Student: A tryptophan sits on one strand of this target, right where an antibody Fv meets it. The target is a thioesterase from Pseudovibrio: MFSKSVVSLRVLPSDIDMNIHLTNSRYLAMMDFGRVDHMSRTKLGKAIFRNKWTPLANHATVRFRRELPFMEPFKLESEIVYWTEEAAVMEQRFIFTRGQKKGIVAATGLVRVSMYDRAQKAFVPTTTVLQETDTPVRELKLQPHIEAFLKEEKAIQAYERKSAGIAPVDSLEIPAAENDQSKADNRKHG

The starting Fv is: VH: QVQLVQSGAEVKKPGASVKVSCKASGYNFRYHALHWVRQAPGQGLEWMGTIKPLSGRTNYAQKFQGRVSMTRDTSTSTVYMELSSLRYEDTAVYYCARNGLKKLKGGRLLILLHFAYWGQGTLVTVSS VL: QSVLTQPASVSGSPGQSITISCTGTSSDVELLEYVSWYQQHPGKAPKLMIYEVSRRPSGVSSRFSGSKSGNTASLTISGLQAEDEADYYCFSSPSSTTYVFGGGTKLTVL

Computed backbone of the complex, before any changes:
Amino acid sequence: MFSKSVVSLRVLPSDIDMNIHLTNSRYLAMMDFGRVDHMSRTKLGKAIFRNKWTPLANHATVRFRRELPFMEPFKLESEIVYWTEEAAVMEQRFIFTRGQKKGIVAATGLVRVSMYDRAQKAFVPTTTVLQETDTPVRELKLQPHIEAFLKEEKAIQAYERKSAGIAPVDSLEIPAAENDQSKADNRKHG
Amino acid sequence: QVQLVQSGAEVKKPGASVKVSCKASGYNFRYHALHWVRQAPGQGLEWMGTIKPLSGRTNYAQKFQGRVSMTRDTSTSTVYMELSSLRYEDTAVYYCARNGLKKLKGGRLLILLHFAYWGQGTLVTVSS
Amino acid sequence: QSVLTQPASVSGSPGQSITISCTGTSSDVELLEYVSWYQQHPGKAPKLMIYEVSRRPSGVSSRFSGSKSGNTASLTISGLQAEDEADYYCFSSPSSTTYVFGGGTKLTVL
Repeated sequence: MFSKSVVSLRVLPSDIDMNIHLTNSRYLAMMDFGRVDHMSRTKLGKAIFRNKWTPLANHATVRFRRELPFMEPFKLESEIVYWTEEAAVMEQRFIFTRGQKKGIVAATGLVRVSMYDRAQKAFVPTTTVLQETDTPVRELKLQPHIEAFLKEEKAIQAYERKSAGIAPVDSLEIPAAENDQSKADNRKHG
Repeated sequence: QVQLVQSGAEVKKPGASVKVSCKASGYNFRYHALHWVRQAPGQGLEWMGTIKPLSGRTNYAQKFQGRVSMTRDTSTSTVYMELSSLRYEDTAVYYCARNGLKKLKGGRLLILLHFAYWGQGTLVTVSS
Repeated sequence: QSVLTQPASVSGSPGQSITISCTGTSSDVELLEYVSWYQQHPGKAPKLMIYEVSRRPSGVSSRFSGSKSGNTASLTISGLQAEDEADYYCFSSPSSTTYVFGGGTKLTVL
């Protein structure tokens, strides 16, 4: 699940607007395809189907650095760069594969993805998704730009709850098992 | 606090089956795998298999493949281990166990590889 | 049946240090990267003493330490006390879905 997925693509006539470049809305569509490819190459796709989970990409950002011209070949890399109990953060990179720009990143996106279990009517904790897919946990380091992305998501959630008259989520319930390591390890510092 | 409470001792004849229960409390039962480990008298610990309560998926040690069945009942937070075609060498104490957790900065939980919580054990005796 | 090999027994006198070895097979390159150690007294469930090679859980005496060199993990008990007399098992995960205990080592405190 933590391995990098790579898809080779080309800017097609259906992908451009009157500016003869990959239109901004098509970046999101290609990112969706890249995440589907990542799921299909890992045990995650089988687990989603078997357990009737719904993957939810509830927050995406794309930073455009260079345009991808008509017929430009590129690769789309998709990789989990961080996770929280509620979600994984996937980084997706559009990279030139030819010419003088070879290896240059044309655009970078971050996407927050969670798993909703329709049968349980609840989100599946990320660590439980890893257990269900027999995936060894990787701690992954929190980079500053990922931290900012996650803080933005929390601020938006808080703003939307206040506008709807819903109480703030100040004290998220930790799964009931927070003590199990504390009987064998130092109690929570966190 | 995490507790794993097992069913009582059993005496069975060769060829019969035994079903041992393990009731979990103090955590969200469906989100954590449970393992079964046995220990014959004077012998070492032997991992038998794992059940994931959310999906019901299991992984069994090759030695027990075909004879062991692990199930769960999420409404009672209970897992079951059934061992069939019992032999004299199946006389053992059977334990259920759960992985440890580590809380990281930012409130993340890591599921650790080791078994941090153990049931009290269930003696199963196979005799004529 | 264990891919983890331990000596059957070790002994020491009160106040001494002893080391219990746990040797993996040469074909399992990462087998010992997450080794754990359990102590078991007669009639009791196992108790975790060391995890992730050398980490000590809260409430476990600093007299217990763990290390790894090549294909061998070691549990060291310093300042032996009578209550350290027990069986000791190393433990690891050969794959993401399987688990294994070493054969066990009986520690006798003379």

How do they fit together?

Tutor: The structures and binding outcomes here are all computed predictions, never measurements. Numbering runs sequentially along each chain; antibody residues are marked heavy or light, and the rest are the target's. The tryptophan is W83, and CDR-H3 lies against it with heavy R108 and heavy L110. CDR-H1 and CDR-H2 cover the helical residues T128, Q131 and E132, while CDR-L3 meets the loop at D134. Each mutant is built on, and compared with, the best design so far.

Student: What does heavy R57->N + heavy L104->A do?

Tutor: Computed binding goes down. In CDR-H2, heavy R57 sits near the like-charged R50, but it also forms a salt bridge with D134 and a hydrogen bond to the E132 backbone. Asparagine makes neither. In CDR-H3, alanine gives up the leucine's contact with E139. Either loss could be responsible.

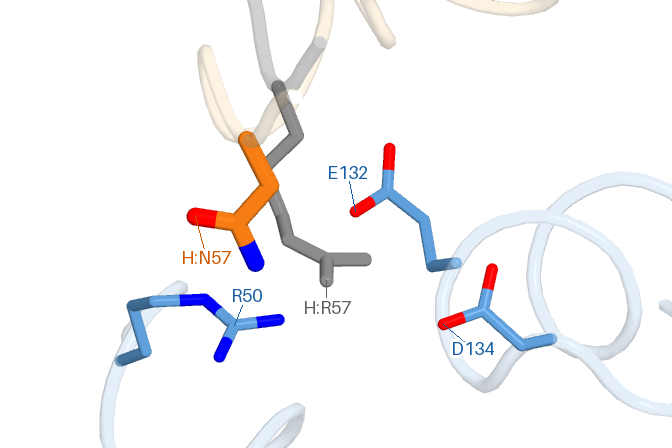
Heavy R57->N beside R50, E132 and D134, with the old side chain gray, the new one orange and target residues blue. Each close-up shows one of several predicted models, with close polar atoms joined by dashes; the description keeps to bonds found in a majority of the models.

Student: And heavy K52->R + heavy S55->K + heavy G106->S + light Y51->I?

Tutor: A large predicted loss, with no reliable binding arrangement to inspect. Beforehand, heavy K52 pairs with D134, heavy S55 hydrogen-bonds to E132, light Y51 touches D185, and heavy G106 has no consistent partner. Larger side chains may crowd CDR-H2, but that is only an inference.

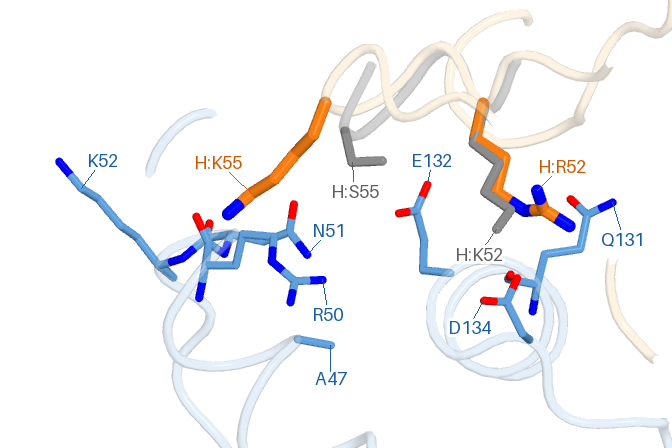
Heavy K52->R + heavy S55->K laid onto the earlier pose, near R50, E132 and D134.

Student: How about heavy Y31->F + heavy R108->K?

Tutor: It is inferior by the score. Phenylalanine preserves the CDR-H1 tyrosine's contacts with P125 and T128. Lysine, however, keeps only W83, losing the arginine's hydrogen bonds to Y82 and the backbone of E139 and L140. That makes it the likelier cause: the charge is the same, but its bonding options are fewer.

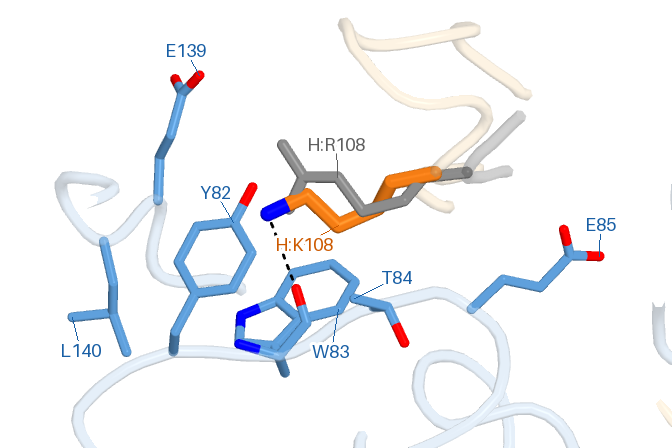
Heavy R108->K near Y82, W83, E139 and L140.

Student: What happens with heavy G106->Y + heavy R108->Q?

Tutor: The pair is predicted to stabilize the complex and becomes the best design so far. Where glycine offers no side chain, tyrosine lies against L142, E147, L150 and K151, hydrogen-bonding to E147. Glutamine loses the arginine's hydrogen bonds but stays on Y82 and W83, and the loop's backbone gains bonds to Y82 and E85. The added aromatic surface plausibly helps, though the mutations share the credit.

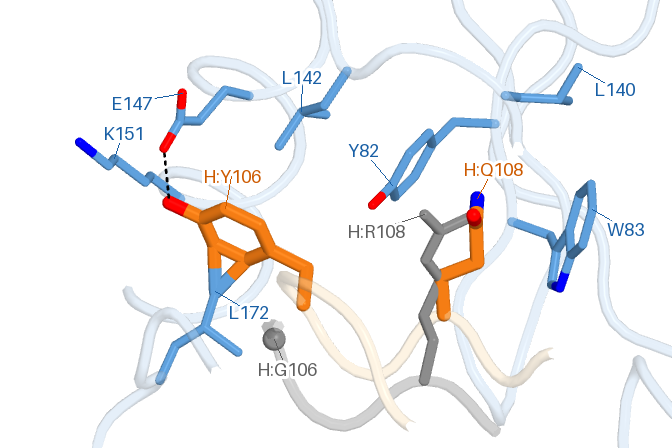
Heavy G106->Y + heavy R108->Q among Y82, W83, L142, E147 and K151.

Student: Take heavy Y106->K + light P57->E + light S58->N + light T97->V.

Tutor: Computed binding hardly moves, so none is kept. Lysine still touches L142 and forms a salt bridge with E147, but it leaves L150 and sits near the positive K151; these effects may cancel. Light V97 rests on D134 as threonine does, and the two new CDR-L2 residues find no lasting contact.

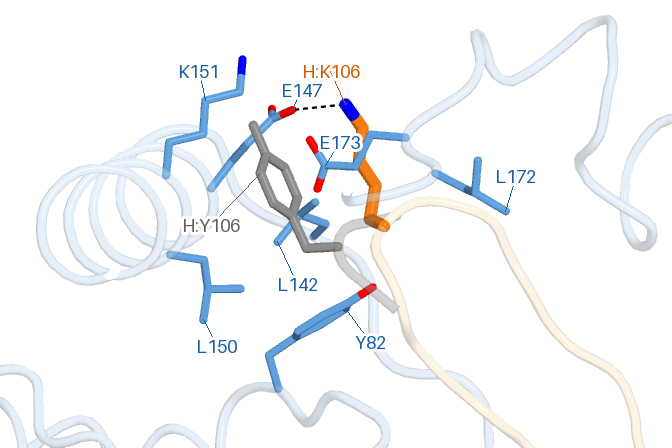
Heavy Y106->K near L142, E147, L150 and K151.

Student: What about heavy K102->R + heavy Q108->R?

Tutor: This is expected to reduce affinity. Heavy R102 trades contact with A177 for a salt bridge to E139, and heavy R108 regains its hydrogen bond to Y82. Yet heavy K105 loses its backbone bond to Y82, heavy L104 leaves E139, and heavy Y106 leaves L150. The new bonds seem to come at the expense of the loop's overall fit.

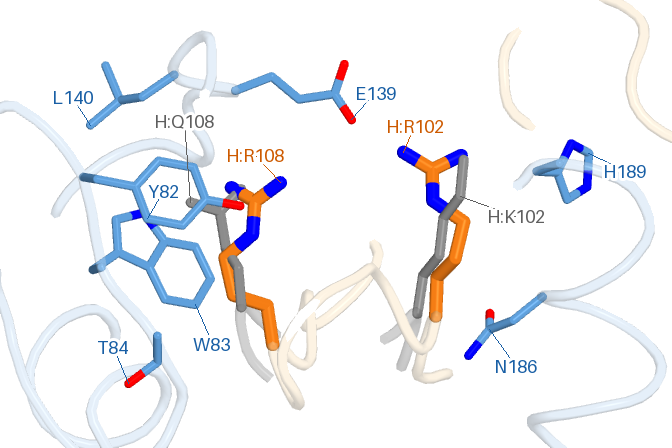
Heavy K102->R + heavy Q108->R with Y82, W83, T84 and E139.

Student: And heavy Y31->G + heavy N99->T + heavy H114->T?

Tutor: The mutant is predicted to destabilize the complex. Without the ring on P125 and T128, heavy G31 only grazes the helix, and neighbouring heavy R30 lets go of Q120. The other two positions, in CDR-H3, contribute little contact before or after, so the missing ring is the likeliest explanation.

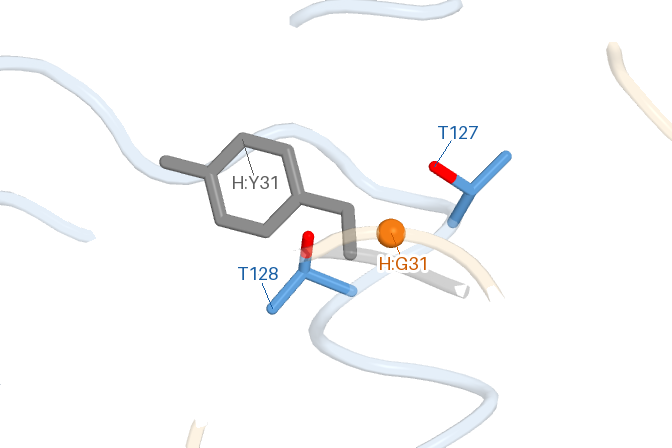
Heavy Y31->G near T127 and T128, with the old binder laid onto the new pose.

Student: How does heavy K102->R + heavy L109->V + heavy I111->P + light S96->T fare?

Tutor: It is about level by the score and is set aside. Heavy R102 again pairs with E139, and valine preserves the leucine's contacts with W83, E85 and T127. Proline stays on T127 but exchanges Q131 for L130 and V137. Light T96 keeps the hydrogen bond to the D134 backbone and packs against that residue too.

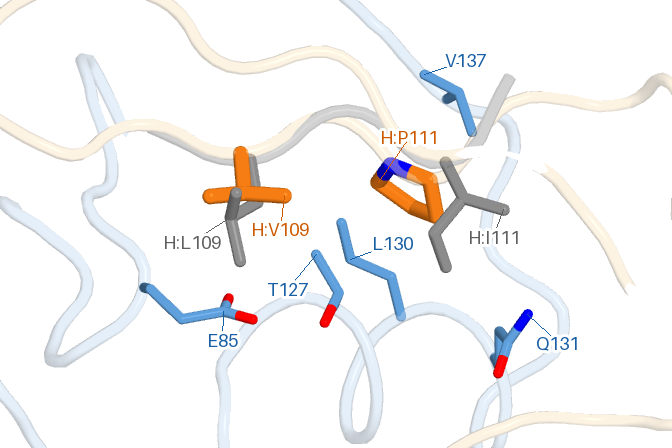
Heavy L109->V + heavy I111->P beside E85, T127, L130, Q131 and V137.

Student: What follows from heavy S55->R + heavy G107->R?

Tutor: Computed binding goes down sharply, and no trustworthy pose emerges. Before the change, heavy S55 bonds to E132 through both side chain and backbone, and heavy G107 bonds backbone to backbone with E85. Such close approaches may leave no room for arginine, even beside acidic partners. Both mutants with a long, positive residue at heavy 55 fare this way, though each carries other mutations.

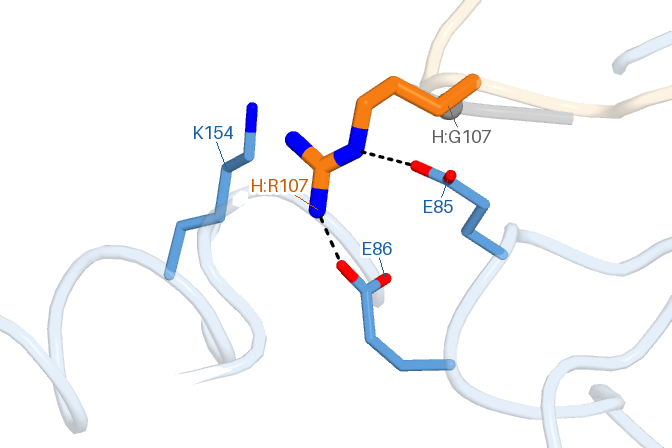
Heavy G107->R near E85, E86 and K154.

Student: Consider heavy K102->R + heavy L104->G + heavy L109->V + light S96->T.

Tutor: A predicted gain, and all four are carried forward. Heavy R102 bridges to E139 as heavy 104 loses its contact there. Heavy V109 stays on E85 and T127 without the backbone bond to W83, and light T96 matches the serine's contacts. Three of these mutations appear in the earlier level mutant, so the difference lies in adding heavy G104, retaining heavy I111, or both. Glycine may let the loop settle more easily.

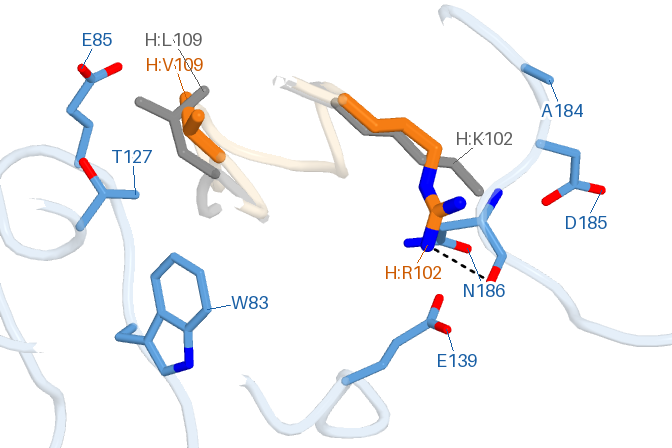
Heavy K102->R + heavy L109->V with W83, E85, T127 and E139.

Student: What of heavy A116->D + light S93->A?

Tutor: That one is inferior by the score. Neither CDR3 position touches the target consistently, before or after, so direct contacts don't explain it. The pose shifts, with heavy Y31 leaving T128 and heavy A33 losing its backbone bond to Q131, which suggests an indirect effect.

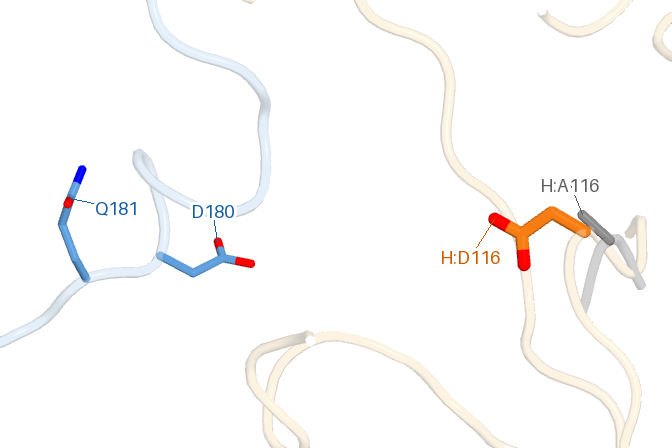
Heavy A116->D near D180 and Q181.

Student: And heavy Y106->F + heavy Q108->G + heavy I111->P?

Tutor: No appreciable change in affinity is expected, so the best design so far stands. Phenylalanine covers the same patch as tyrosine without the hydrogen bond to E147, suggesting that the hydroxyl is dispensable. Glycine only brushes Y82 and W83, and proline swaps Q131 for L130. A new salt bridge from heavy K103 to E85 may offset the losses.

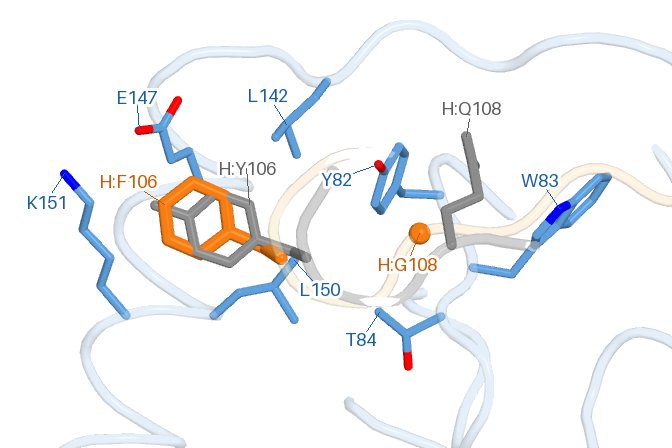
Heavy Y106->F + heavy Q108->G near Y82, W83, L142 and E147.

Student: How about heavy Y117->F + light R56->N?

Tutor: Neither a predicted gain nor a loss, and neither mutation stays. Both rings at heavy 117 just skim E178, while light 56, in CDR-L2, goes from no regular contact to a faint one with D180. These positions appear peripheral.

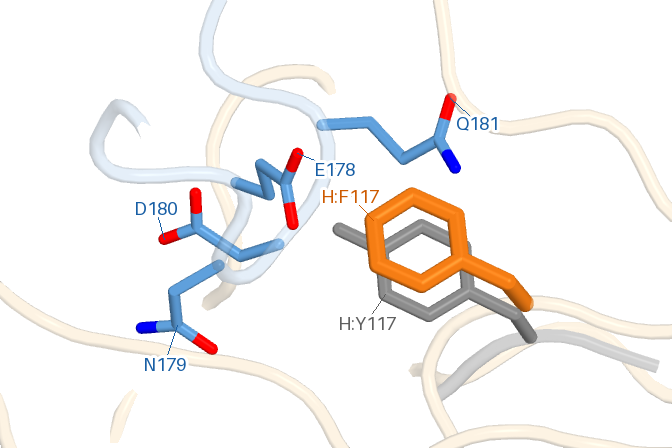
Heavy Y117->F beside E178, N179, D180 and Q181.

Student: What does heavy L54->V + heavy R98->Y + heavy R102->K + light R56->T do?

Tutor: It is expected to reduce affinity. Tyrosine removes the salt bridge that heavy R98, at the base of CDR-H3, now makes with E178. The shorter heavy V54 moves from E132 to T128, which heavy Y31 leaves. Heavy K102 keeps the bridge to E139 and adds D185, and light 56 remains out of contact. The lost E178 pairing and the disturbed helix contacts are the likelier causes.

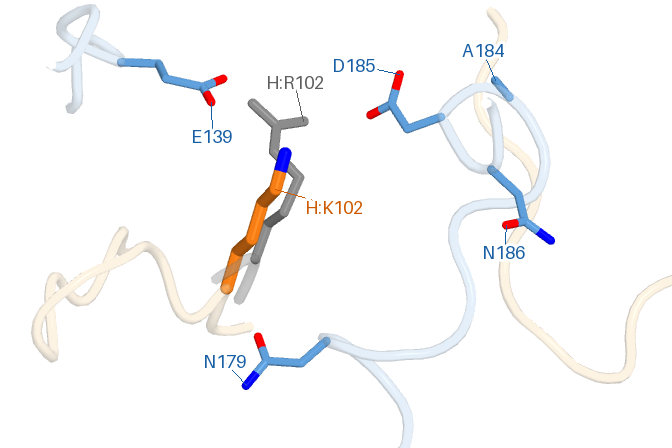
Heavy R102->K near E139 and D185.

Student: Take heavy R30->L + heavy A33->K + heavy V109->I.

Tutor: This mutant is superior by the score and becomes the best design so far. Heavy L30 stays against Q120 without the arginine's hydrogen bond. Heavy K33 keeps the backbone bond to Q131 and adds packing there, while isoleucine's extra carbon extends heavy 109 from E85 and T127 to I174. As the pose shifts, heavy R57 and heavy R102 lose their salt bridges, but new backbone bonds form to Q131, E139 and Y82. Closer fit may outweigh those charge pairs, though no mutation is isolated.

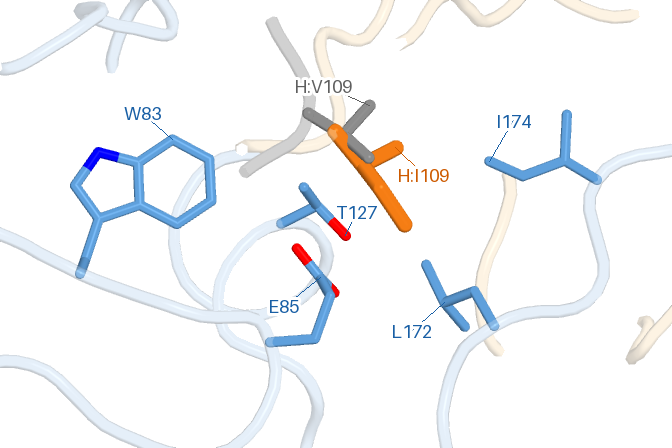
Heavy V109->I among W83, E85, T127 and I174.

Student: And heavy L101->Y + heavy I111->V?

Tutor: Computed binding goes down. In CDR-H3, tyrosine presses against I174 and E178, which leucine only skims, but valine keeps T127 and loses Q131. Proline at heavy 111 also loses Q131, in level mutants where it gains L130, so uncompensated loss of packing may matter here. The tyrosine's bulk could also be responsible.

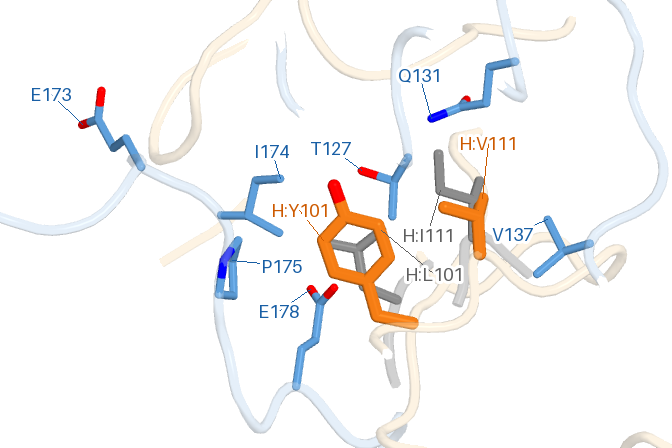
Heavy L101->Y + heavy I111->V with T127, Q131, I174 and E178.

Student: Which design is best overall?

Tutor: The one combining heavy R30->L + heavy A33->K + heavy K102->R + heavy L104->G + heavy G106->Y + heavy R108->Q + heavy L109->I + light S96->T. It is far superior to the start by the score, with a confidently predicted interface. Its sequence is: VH: QVQLVQSGAEVKKPGASVKVSCKASGYNFLYHKLHWVRQAPGQGLEWMGTIKPLSGRTNYAQKFQGRVSMTRDTSTSTVYMELSSLRYEDTAVYYCARNGLRKGKYGQILILLHFAYWGQGTLVTVSS VL: QSVLTQPASVSGSPGQSITISCTGTSSDVELLEYVSWYQQHPGKAPKLMIYEVSRRPSGVSSRFSGSKSGNTASLTISGLQAEDEADYYCFSSPSTTTYVFGGGTKLTVL

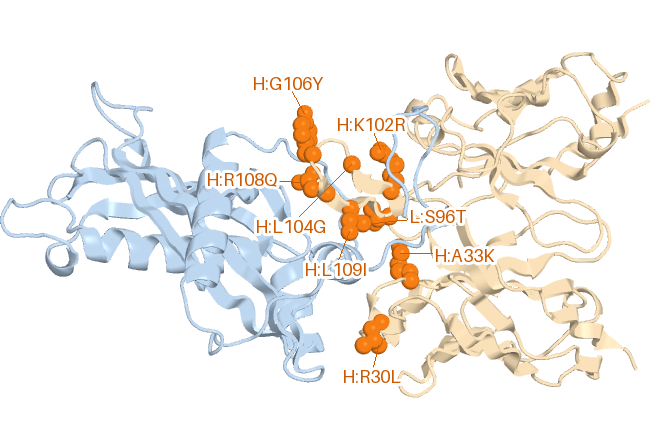
The final complex, with the target pale blue, the binder pale orange and the side chains that differ from the start as orange spheres.

Student: So what does this target want from a binder?

Tutor: The predictions favor a close-fitting CDR-H3. Heavy Y106 ends up against E139, L140 and K141, and neutral heavy Q108 covers Y82 and W83 while bonding to the target's backbone; both positions tolerate some alternatives. Aliphatic side chains at heavy 109, 110 and 111 cover I174, V137 and T127.

Along the helix, they favor an aromatic ring at heavy 31 over P125 and T128, packing from heavy K33 on Q131, and heavy L54 and a small, polar heavy S55 against E132. Heavy K52 pairs with D134, which light T96 also contacts, and heavy R98 pairs with E178.

The changes to avoid, mostly inferred from combined mutations, are long positive side chains at heavy 55 or 107, stripping the ring from heavy 31, and removing the charge at heavy 57 or 98. An extra salt bridge does not guarantee a predicted gain when the surrounding loop loses its fit.